# Side-chain edits at the interface of a nanobody and an N-acetyltransferase

The target is an N-acetyltransferase from Actinomycetota.

Target sequence: MDVKVTDVPGNKRYEARGDGGETAGFAEYRTTTDGLVVFTHTEVDPSYKGQGVGGRLVQGALDDVRAHGMRVLPVCSFVRKWIERHPDYADLVYRVEESRVTD

Starting nanobody, numbered sequentially like the target: QVQLVESGGGLVQAGGSLRLSCAASGSTSGVEVYGWYRQAPGKQRELVAVIIHRRIAFYADSVEGRSTISSDNAKNTVYLQLSSLKPEDTAVYYCNALRITRGGGPNLYDYWGQGTQVTVSS

This is the structural model for those sequences.
Amino acid sequence: MDVKVTDVPGNKRYEARGDGGETAGFAEYRTTTDGLVVFTHTEVDPSYKGQGVGGRLVQGALDDVRAHGMRVLPVCSFVRKWIERHPDYADLVYRVEESRVTD
Amino acid sequence: QVQLVESGGGLVQAGGSLRLSCAASGSTSGVEVYGWYRQAPGKQRELVAVIIHRRIAFYADSVEGRSTISSDNAKNTVYLQLSSLKPEDTAVYYCNALRITRGGGPNLYDYWGQGTQVTVSS
Repeated sequence: MDVKVTDVPGNKRYEARGDGGETAGFAEYRTTTDGLVVFTHTEVDPSYKGQGVGGRLVQGALDDVRAHGMRVLPVCSFVRKWIERHPDYADLVYRVEESRVTD
Repeated sequence: QVQLVESGGGLVQAGGSLRLSCAASGSTSGVEVYGWYRQAPGKQRELVAVIIHRRIAFYADSVEGRSTISSDNAKNTVYLQLSSLKPEDTAVYYCNALRITRGGGPNLYDYWGQGTQVTVSS
């Protein structure tokens, strides 16, 4: 199942859309003025369950966050568990002490 | 290890107010987010409010305008003030902490308290 993942700031969420334009799932967020994206809730439409939509949704959203130079806080358990399974995305997770570790 | 202990629940009349407290102890320096969740009988646990880095707050729509999350860093305590309480606010309220550590990638730890019952009578 191919879905397109798009930031929809008017709805404060990333949306996964199928070929017909239907919403297959979404990842809601809030943003801070200092460049932090806080993921709060994720849903996949029941008709799309078992097709990898949730994983594509999270990957697409996190790729977009990285492209904009932002960081994440995964309050949503789905996003948090996905990141735990994909350590290449660990650098996006924000912490207060991160700058001390780099230098 | 982070330990969370909630208090301040109880029976209250509709229109009343309560302040819930969450005392945190243990390895709290890495906690990035504190949150309050609630679960009514037969329902899934839902987010009520979060406070990020002890300064940035977000609220669920159902409590926006009548709730305040705050923290007292000296006491290692997070508060949820609820006002204009309604019978539909009846639930067990849980404190949550998201702790982030390093060690071969981020270690994302999710800690929960035991819950405190809030009952709103009409």

Every structure here is a model, and every statement about binding rests on a prediction rather than a measurement.

## The binder's CDR1 and CDR3

The first variant, V33I/L98N, is a much poorer predicted binder than the starting design, which remains the parent. Binder Val33, in CDR1, lies against target Leu73 and Val75, while Leu98, in CDR3, grazes target Pro74 and Arg80. The variant has no reliable modelled pose, but extra bulk at 33 or a polar amide at 98 may suit this largely nonpolar patch badly.

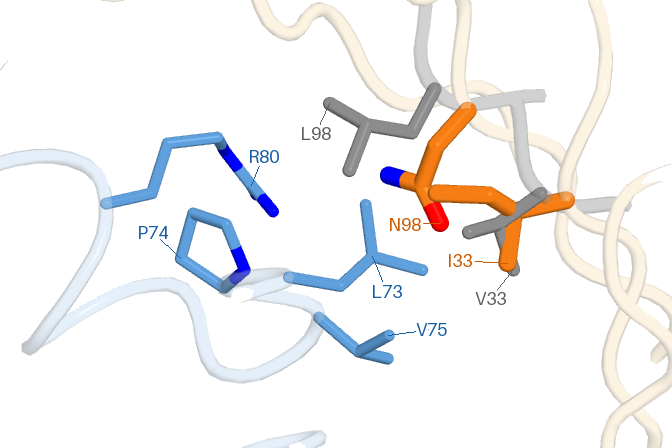
V33I/L98N near target Leu73, Pro74, Val75 and Arg80, with old side chains in gray, new ones in orange and target residues in blue. The close-ups each come from a single predicted structure, whose polar contacts are dashed; the text follows the consensus of the predictions, so the two can differ.

R102L/D110W is expected to reduce affinity. Both positions are in CDR3, where the parent's Arg102 only brushes target Arg95 and Asp110 forms a salt bridge with target Arg80. Tryptophan cannot supply that negative charge, a plausible cost, although the model cannot place the variant with confidence.

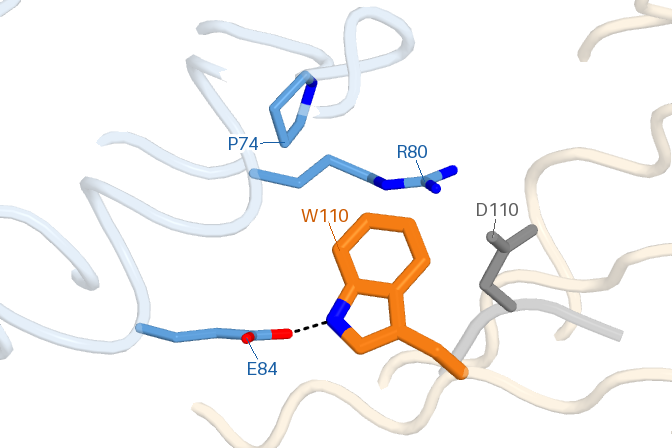
D110W beside target Pro74, Arg80 and Glu84.

With P106F/D110P, the modelled interaction again gets weaker. A large ring replaces the CDR3 proline resting on target Ala90, and proline at 110 removes the partner of target Arg80 while constraining the backbone. The pose is too uncertain to show which matters.

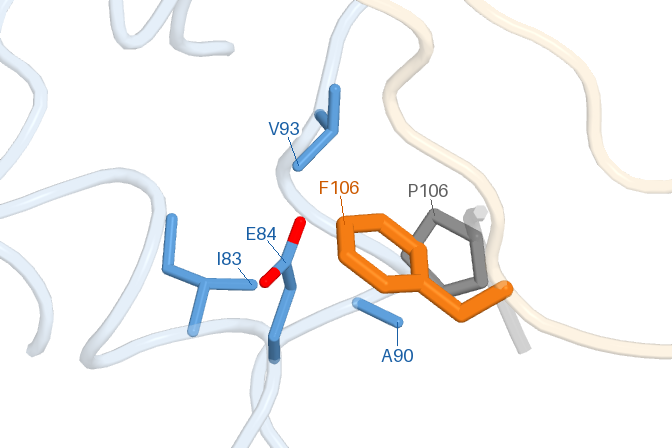
P106F among target Ile83, Glu84, Ala90 and Val93.

E32Q/R102W is strongly favored by the calculation and becomes the parent. Binder Trp102 lies against target Val93 and Arg95, where arginine made only a glancing contact. An indole can cover nonpolar surface, including the stem of an arginine, without bringing two positive charges together. In CDR1, Gln32 gives up the glutamate's contact with target Arg95 and its hydrogen bond to the backbone of target Val96. The new contacts point to tryptophan, but the edits are not tested separately.

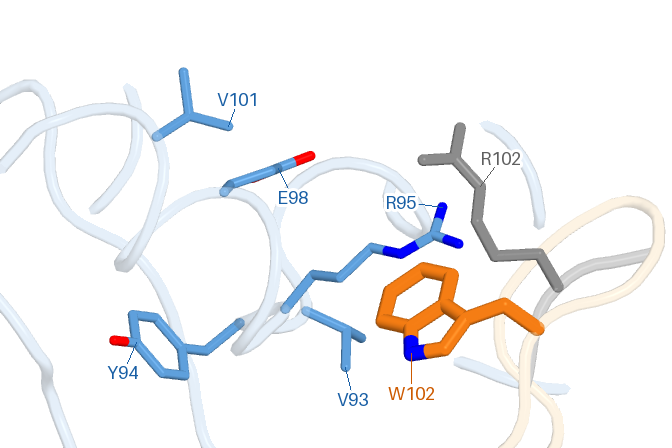
R102W near target Val93, Tyr94, Arg95, Glu98 and Val101.

## The target loop around Arg95

I56L/W102R makes the modelled interaction much weaker. In CDR2, Leu56 meets target Thr32 just as isoleucine does, whereas the restored Arg102 holds no lasting contact in place of tryptophan's with target Val93 and Arg95. Binder His53 and Pro106 also lose target Tyr94 and Val93, respectively, suggesting a looser hold on this loop.

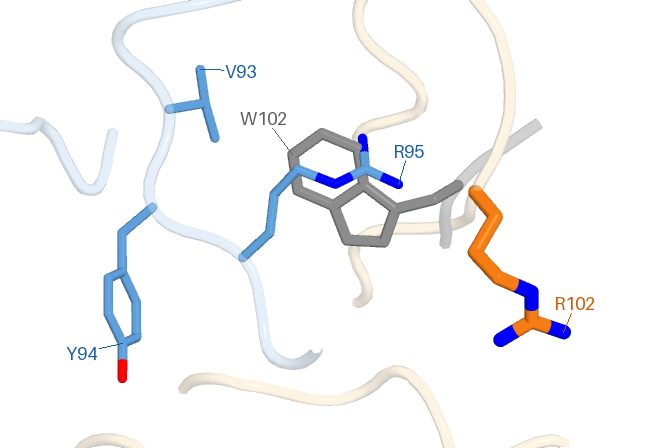
W102R beside target Val93, Tyr94 and Arg95.

W102R/Y109H is also less likely to bind, by the model. Arg102 only skims target Arg95, and neither residue at CDR3 position 109 engages the target steadily. Binder Gln32 gains a hydrogen bond to the backbone of target Val96, without making up the difference. Taken together, the two reversions support a role for the indole, though each carries a second edit.

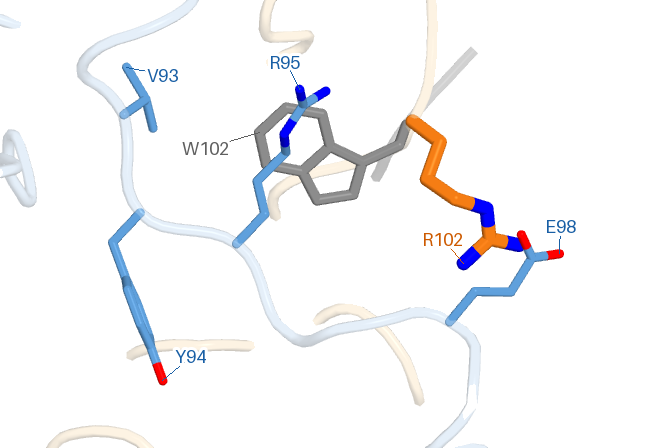
W102R near target Val93, Tyr94, Arg95 and Glu98.

## The target surface around Pro74 and Arg80

Q32E/L98P is expected to reduce affinity sharply. The parent's Gln32 lightly touches target Leu73 and Val96, and its Leu98 now rests on target Arg80. No dependable pose emerges. Since glutamate at 32 is compatible with a pose in the starting design, suspicion falls on proline, which removes a backbone hydrogen-bond donor and may distort the base of CDR3.

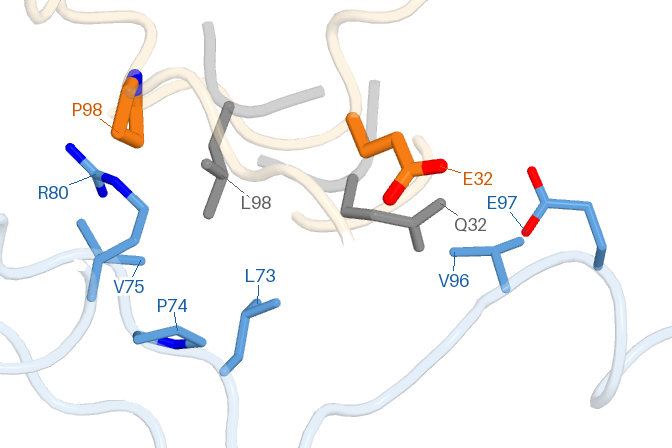
L98P and Q32E with target Leu73, Pro74, Val75, Arg80, Val96 and Glu97.

The calculation strongly disfavors Y59W/L98D, again without settling on a pose. Binder Tyr59, in CDR2, bonds to target Arg30 through its backbone, which tryptophan could also do. Aspartate at 98 might seem a natural partner for target Arg80, but it replaces leucine's nonpolar contact with a short, charged group that may be costly to bury.

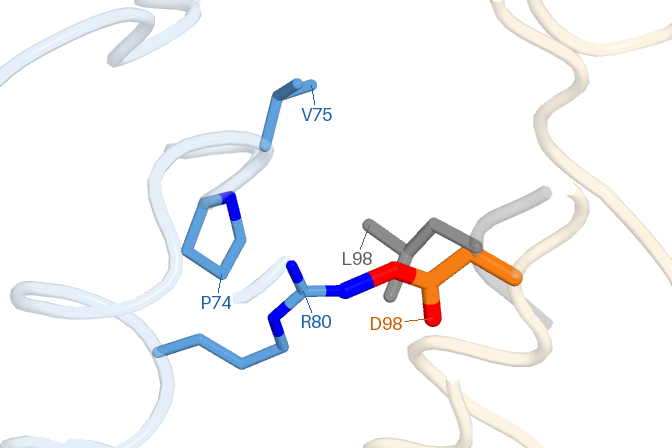
L98D beside target Pro74, Val75 and Arg80.

L98V/L108Y gives a poorer predicted binder. The shorter Val98 scarcely reaches target Arg80, while Tyr108, in CDR3, keeps leucine's contact with that arginine and adds target Pro74. The pose shifts, and binder Val33 and Asp110 stop packing against target Val75 and Arg80, respectively. Either the lost reach at 98 or the phenol at 108 could be responsible.

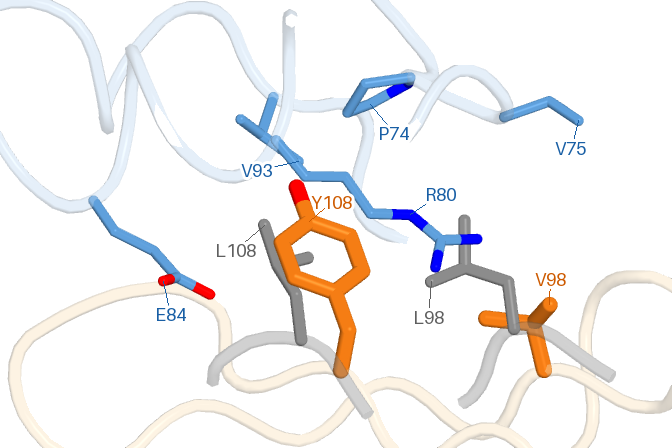
L108Y and L98V among target Pro74, Val75, Arg80, Glu84 and Val93.

## The target's strands and neighboring helix

For Y59W/I100F, the modelled interaction gets weaker. Trp59 preserves the backbone hydrogen bond to target Arg30, and Phe100, in CDR3, presses on target Leu73 and Val93, which isoleucine merely grazes. Binder Val33 and Ile52 also gain target Leu73 but lose target Val75 and Val38, respectively. The larger ring may therefore rearrange the packing more than it extends it.

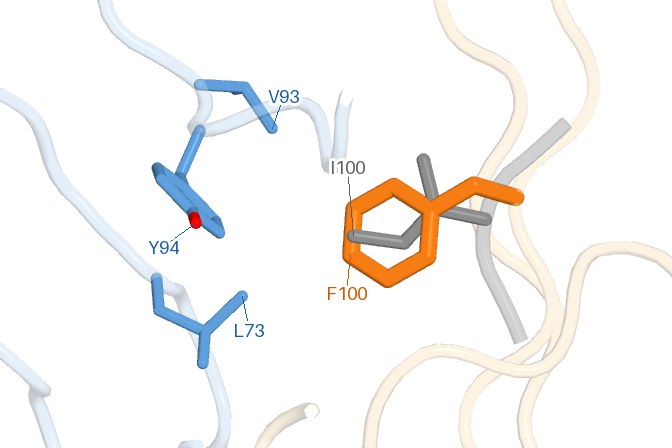
I100F against target Leu73, Val93 and Tyr94.

Q32R/V50Y is far less likely to bind, by the model. Arg32 keeps glutamine's faint contacts with target Leu73 and Val96. In CDR2, Tyr50 reaches target Val38 and Thr40, where valine only brushes target Val75. These contacts do not explain the decline, though crowding by the ring or added positive charge near target Arg95 might contribute.

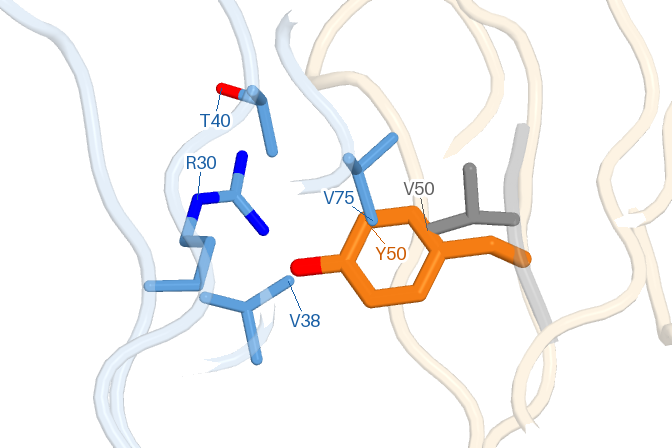
V50Y near target Arg30, Val38, Thr40 and Val75.

G103R/L108F is expected to enhance affinity and is carried forward as the parent. Where Leu108 rests on target Arg80 alone, phenylalanine spans target Pro74, Arg80, Glu84 and Val93, although binder Asp110 packs less closely on the arginine. A flat, nonpolar ring suits a surface made of proline, valine and the stems of charged residues. CDR3 position 103 has no persistent contact before or after, so Phe108 is the likelier contributor, though an indirect effect of Arg103 remains possible.

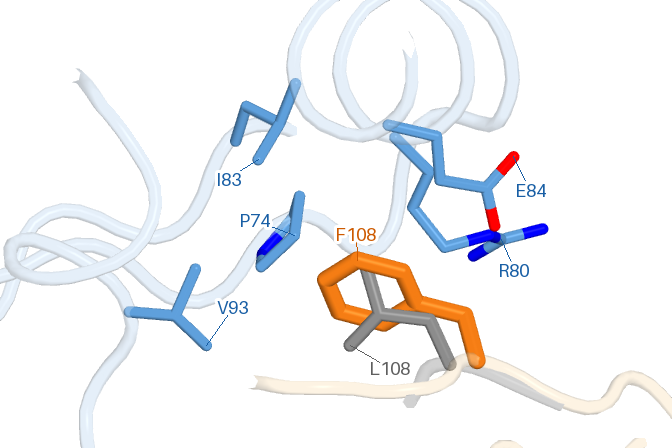
L108F among target Pro74, Arg80, Ile83, Glu84 and Val93.

With F58I/F108R, the modelled interaction becomes far weaker. Ile58, in CDR2, retains phenylalanine's contacts with target Arg30 and Val38, but Arg108 keeps none of the ring's, perhaps because it is repelled by target Arg80. The pose moves, separating binder Val33 from target Val75 and binder Pro106 from target Ala90.

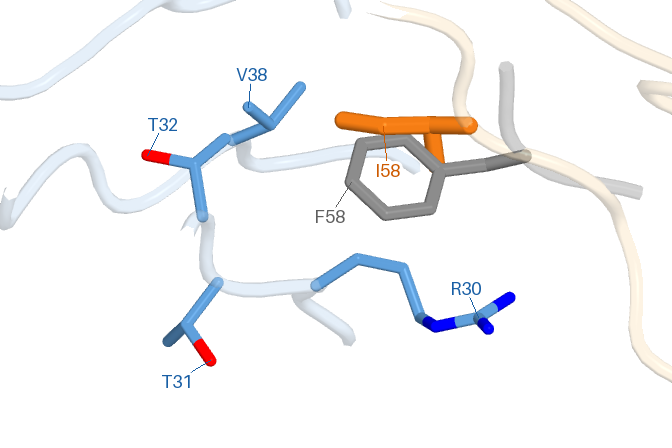
F58I beside target Arg30, Thr31, Thr32 and Val38.

## The interface near target Thr32 and Ala90

I56M/P106S is a much poorer predicted binder. The flexible Met56 fails to hold isoleucine's contact with target Thr32, and Ser106 keeps target Ala90 but loses target Val93. A small polar side chain probably covers this nonpolar spot less well than proline, and may also leave CDR3 more mobile.

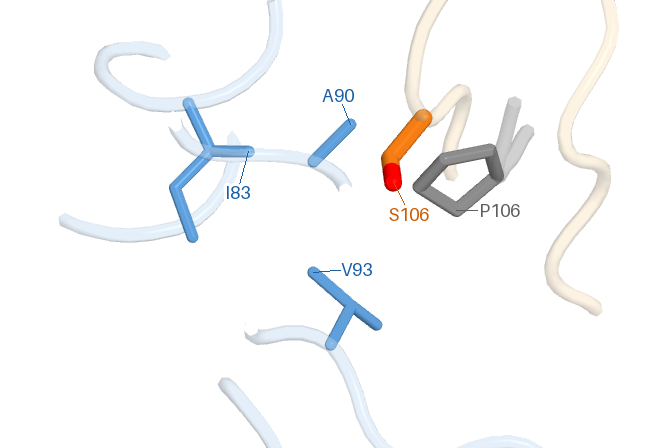
P106S near target Ile83, Ala90 and Val93.

Y59I/L98H is strongly disfavored by the calculation. Ile59 maintains the backbone bond to target Arg30, and His98 trades leucine's packing on target Arg80 for a hydrogen bond to it and contact with target Val75. Meanwhile binder Val33, Ile52 and His53 lose target Val75, Val38 and Tyr94, respectively. The new polar interactions appear not to compensate for the disturbed packing.

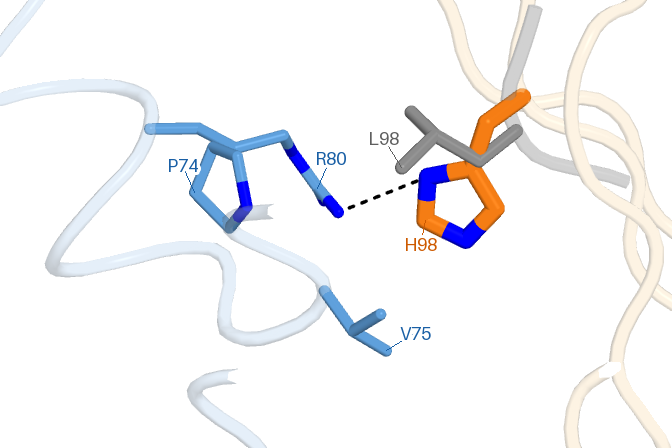
L98H beside target Pro74, Val75 and Arg80.

I56Q/P106L strengthens the modelled interaction and becomes the parent. Gln56 still lies against target Thr32, and its amide adds a hydrogen bond to the backbone of target Thr33. The neighboring binder Arg55 settles onto target Thr32 and Leu36 and hydrogen-bonds to target Tyr94, while binder His53 and Phe58 release target Tyr94 and Val38. Leu106 covers target Ala90 and Val93 as proline does, possibly more snugly. The visible gains center on CDR2, but either edit may contribute.

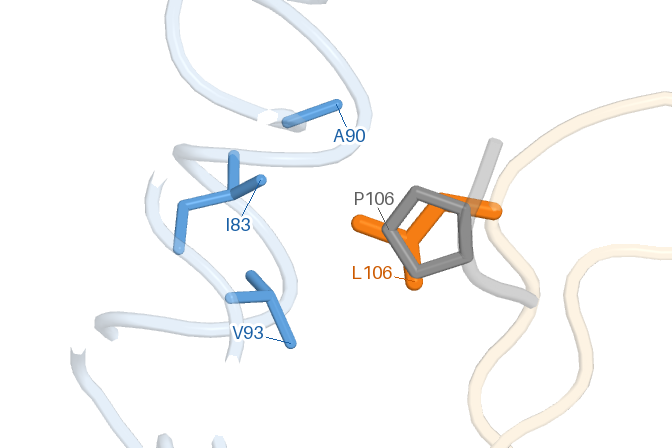
P106L against target Ile83, Ala90 and Val93.

F58A/L106I is expected to reduce affinity. The parent's Phe58 lies across target Arg30, Thr31 and Thr32, a stretch of strand that alanine can hardly reach. Ile106 keeps target Ala90 and Val93 and adds target Ile83, but the pose shifts and binder Val33, Ile52 and Arg55 lose target Val75, Val38 and Thr32, respectively. Removing the ring is the more evident cost.

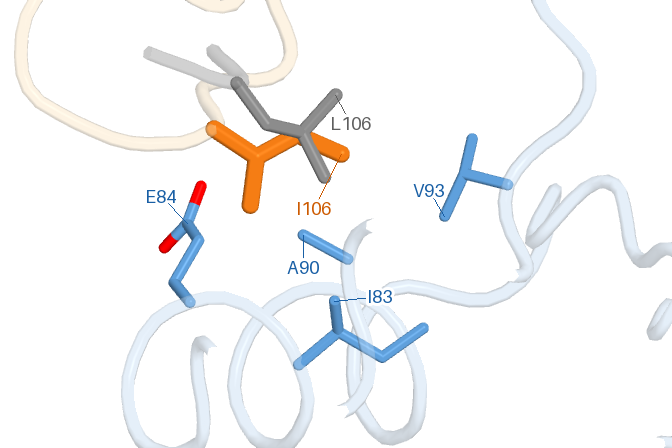
L106I among target Ile83, Glu84, Ala90 and Val93.

## What the target asks of a binder

The best design overall carries E32Q/I56Q/R102W/G103R/P106L/L108F. It is a far better predicted binder than the starting nanobody, and its interface is modelled with confidence.

Final sequence: QVQLVESGGGLVQAGGSLRLSCAASGSTSGVQVYGWYRQAPGKQRELVAVIIHRRQAFYADSVEGRSTISSDNAKNTVYLQLSSLKPEDTAVYYCNALRITWRGGLNFYDYWGQGTQVTVSS

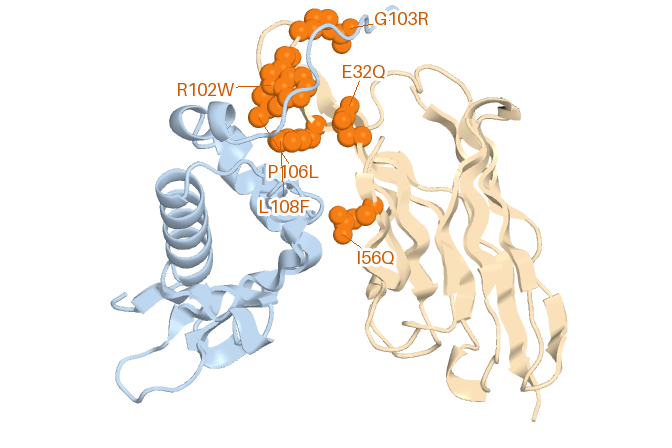
The whole final complex, with the target in pale blue, the binder in pale orange and side chains that differ from the start as orange spheres.

Because the edits come in pairs, preferences at single positions remain inferences. In CDR3, the predictions favor broad nonpolar side chains: tryptophan at 102 against target Tyr94 and Arg95, phenylalanine at 108 across target Pro74, Arg80, Glu84 and Val93, and leucine at 106 over target Ala90 and Val93. They also favor keeping binder Leu98 against target Arg80, with Asp110 supplying the salt bridge.

Along the target's strands, the favored design retains compact aliphatic residues, Val33 on target Leu73 and Val75 and Ile52 on target Val38 and Leu73, together with the ring of Phe58 over target Arg30 to Thr32. Polar contacts complete the interface. Binder Gln56 bonds to the backbone of target Thr33, and Arg55 pairs with target Asp34 and bonds to target Tyr94. Target Arg30 meets both the backbone of binder Tyr59 and the charge of framework Asp61, while framework Leu47 rests on target Thr40.

The calculation disfavors variants that replace binder Leu98 or Asp110, put arginine at 102 or 108, place serine at 106, or remove the ring at 58. Variants with new aromatic rings at 50 or 100 also fare poorly despite added contacts, so the predictions favor bulk only at particular sites, where the surrounding packing can accommodate it.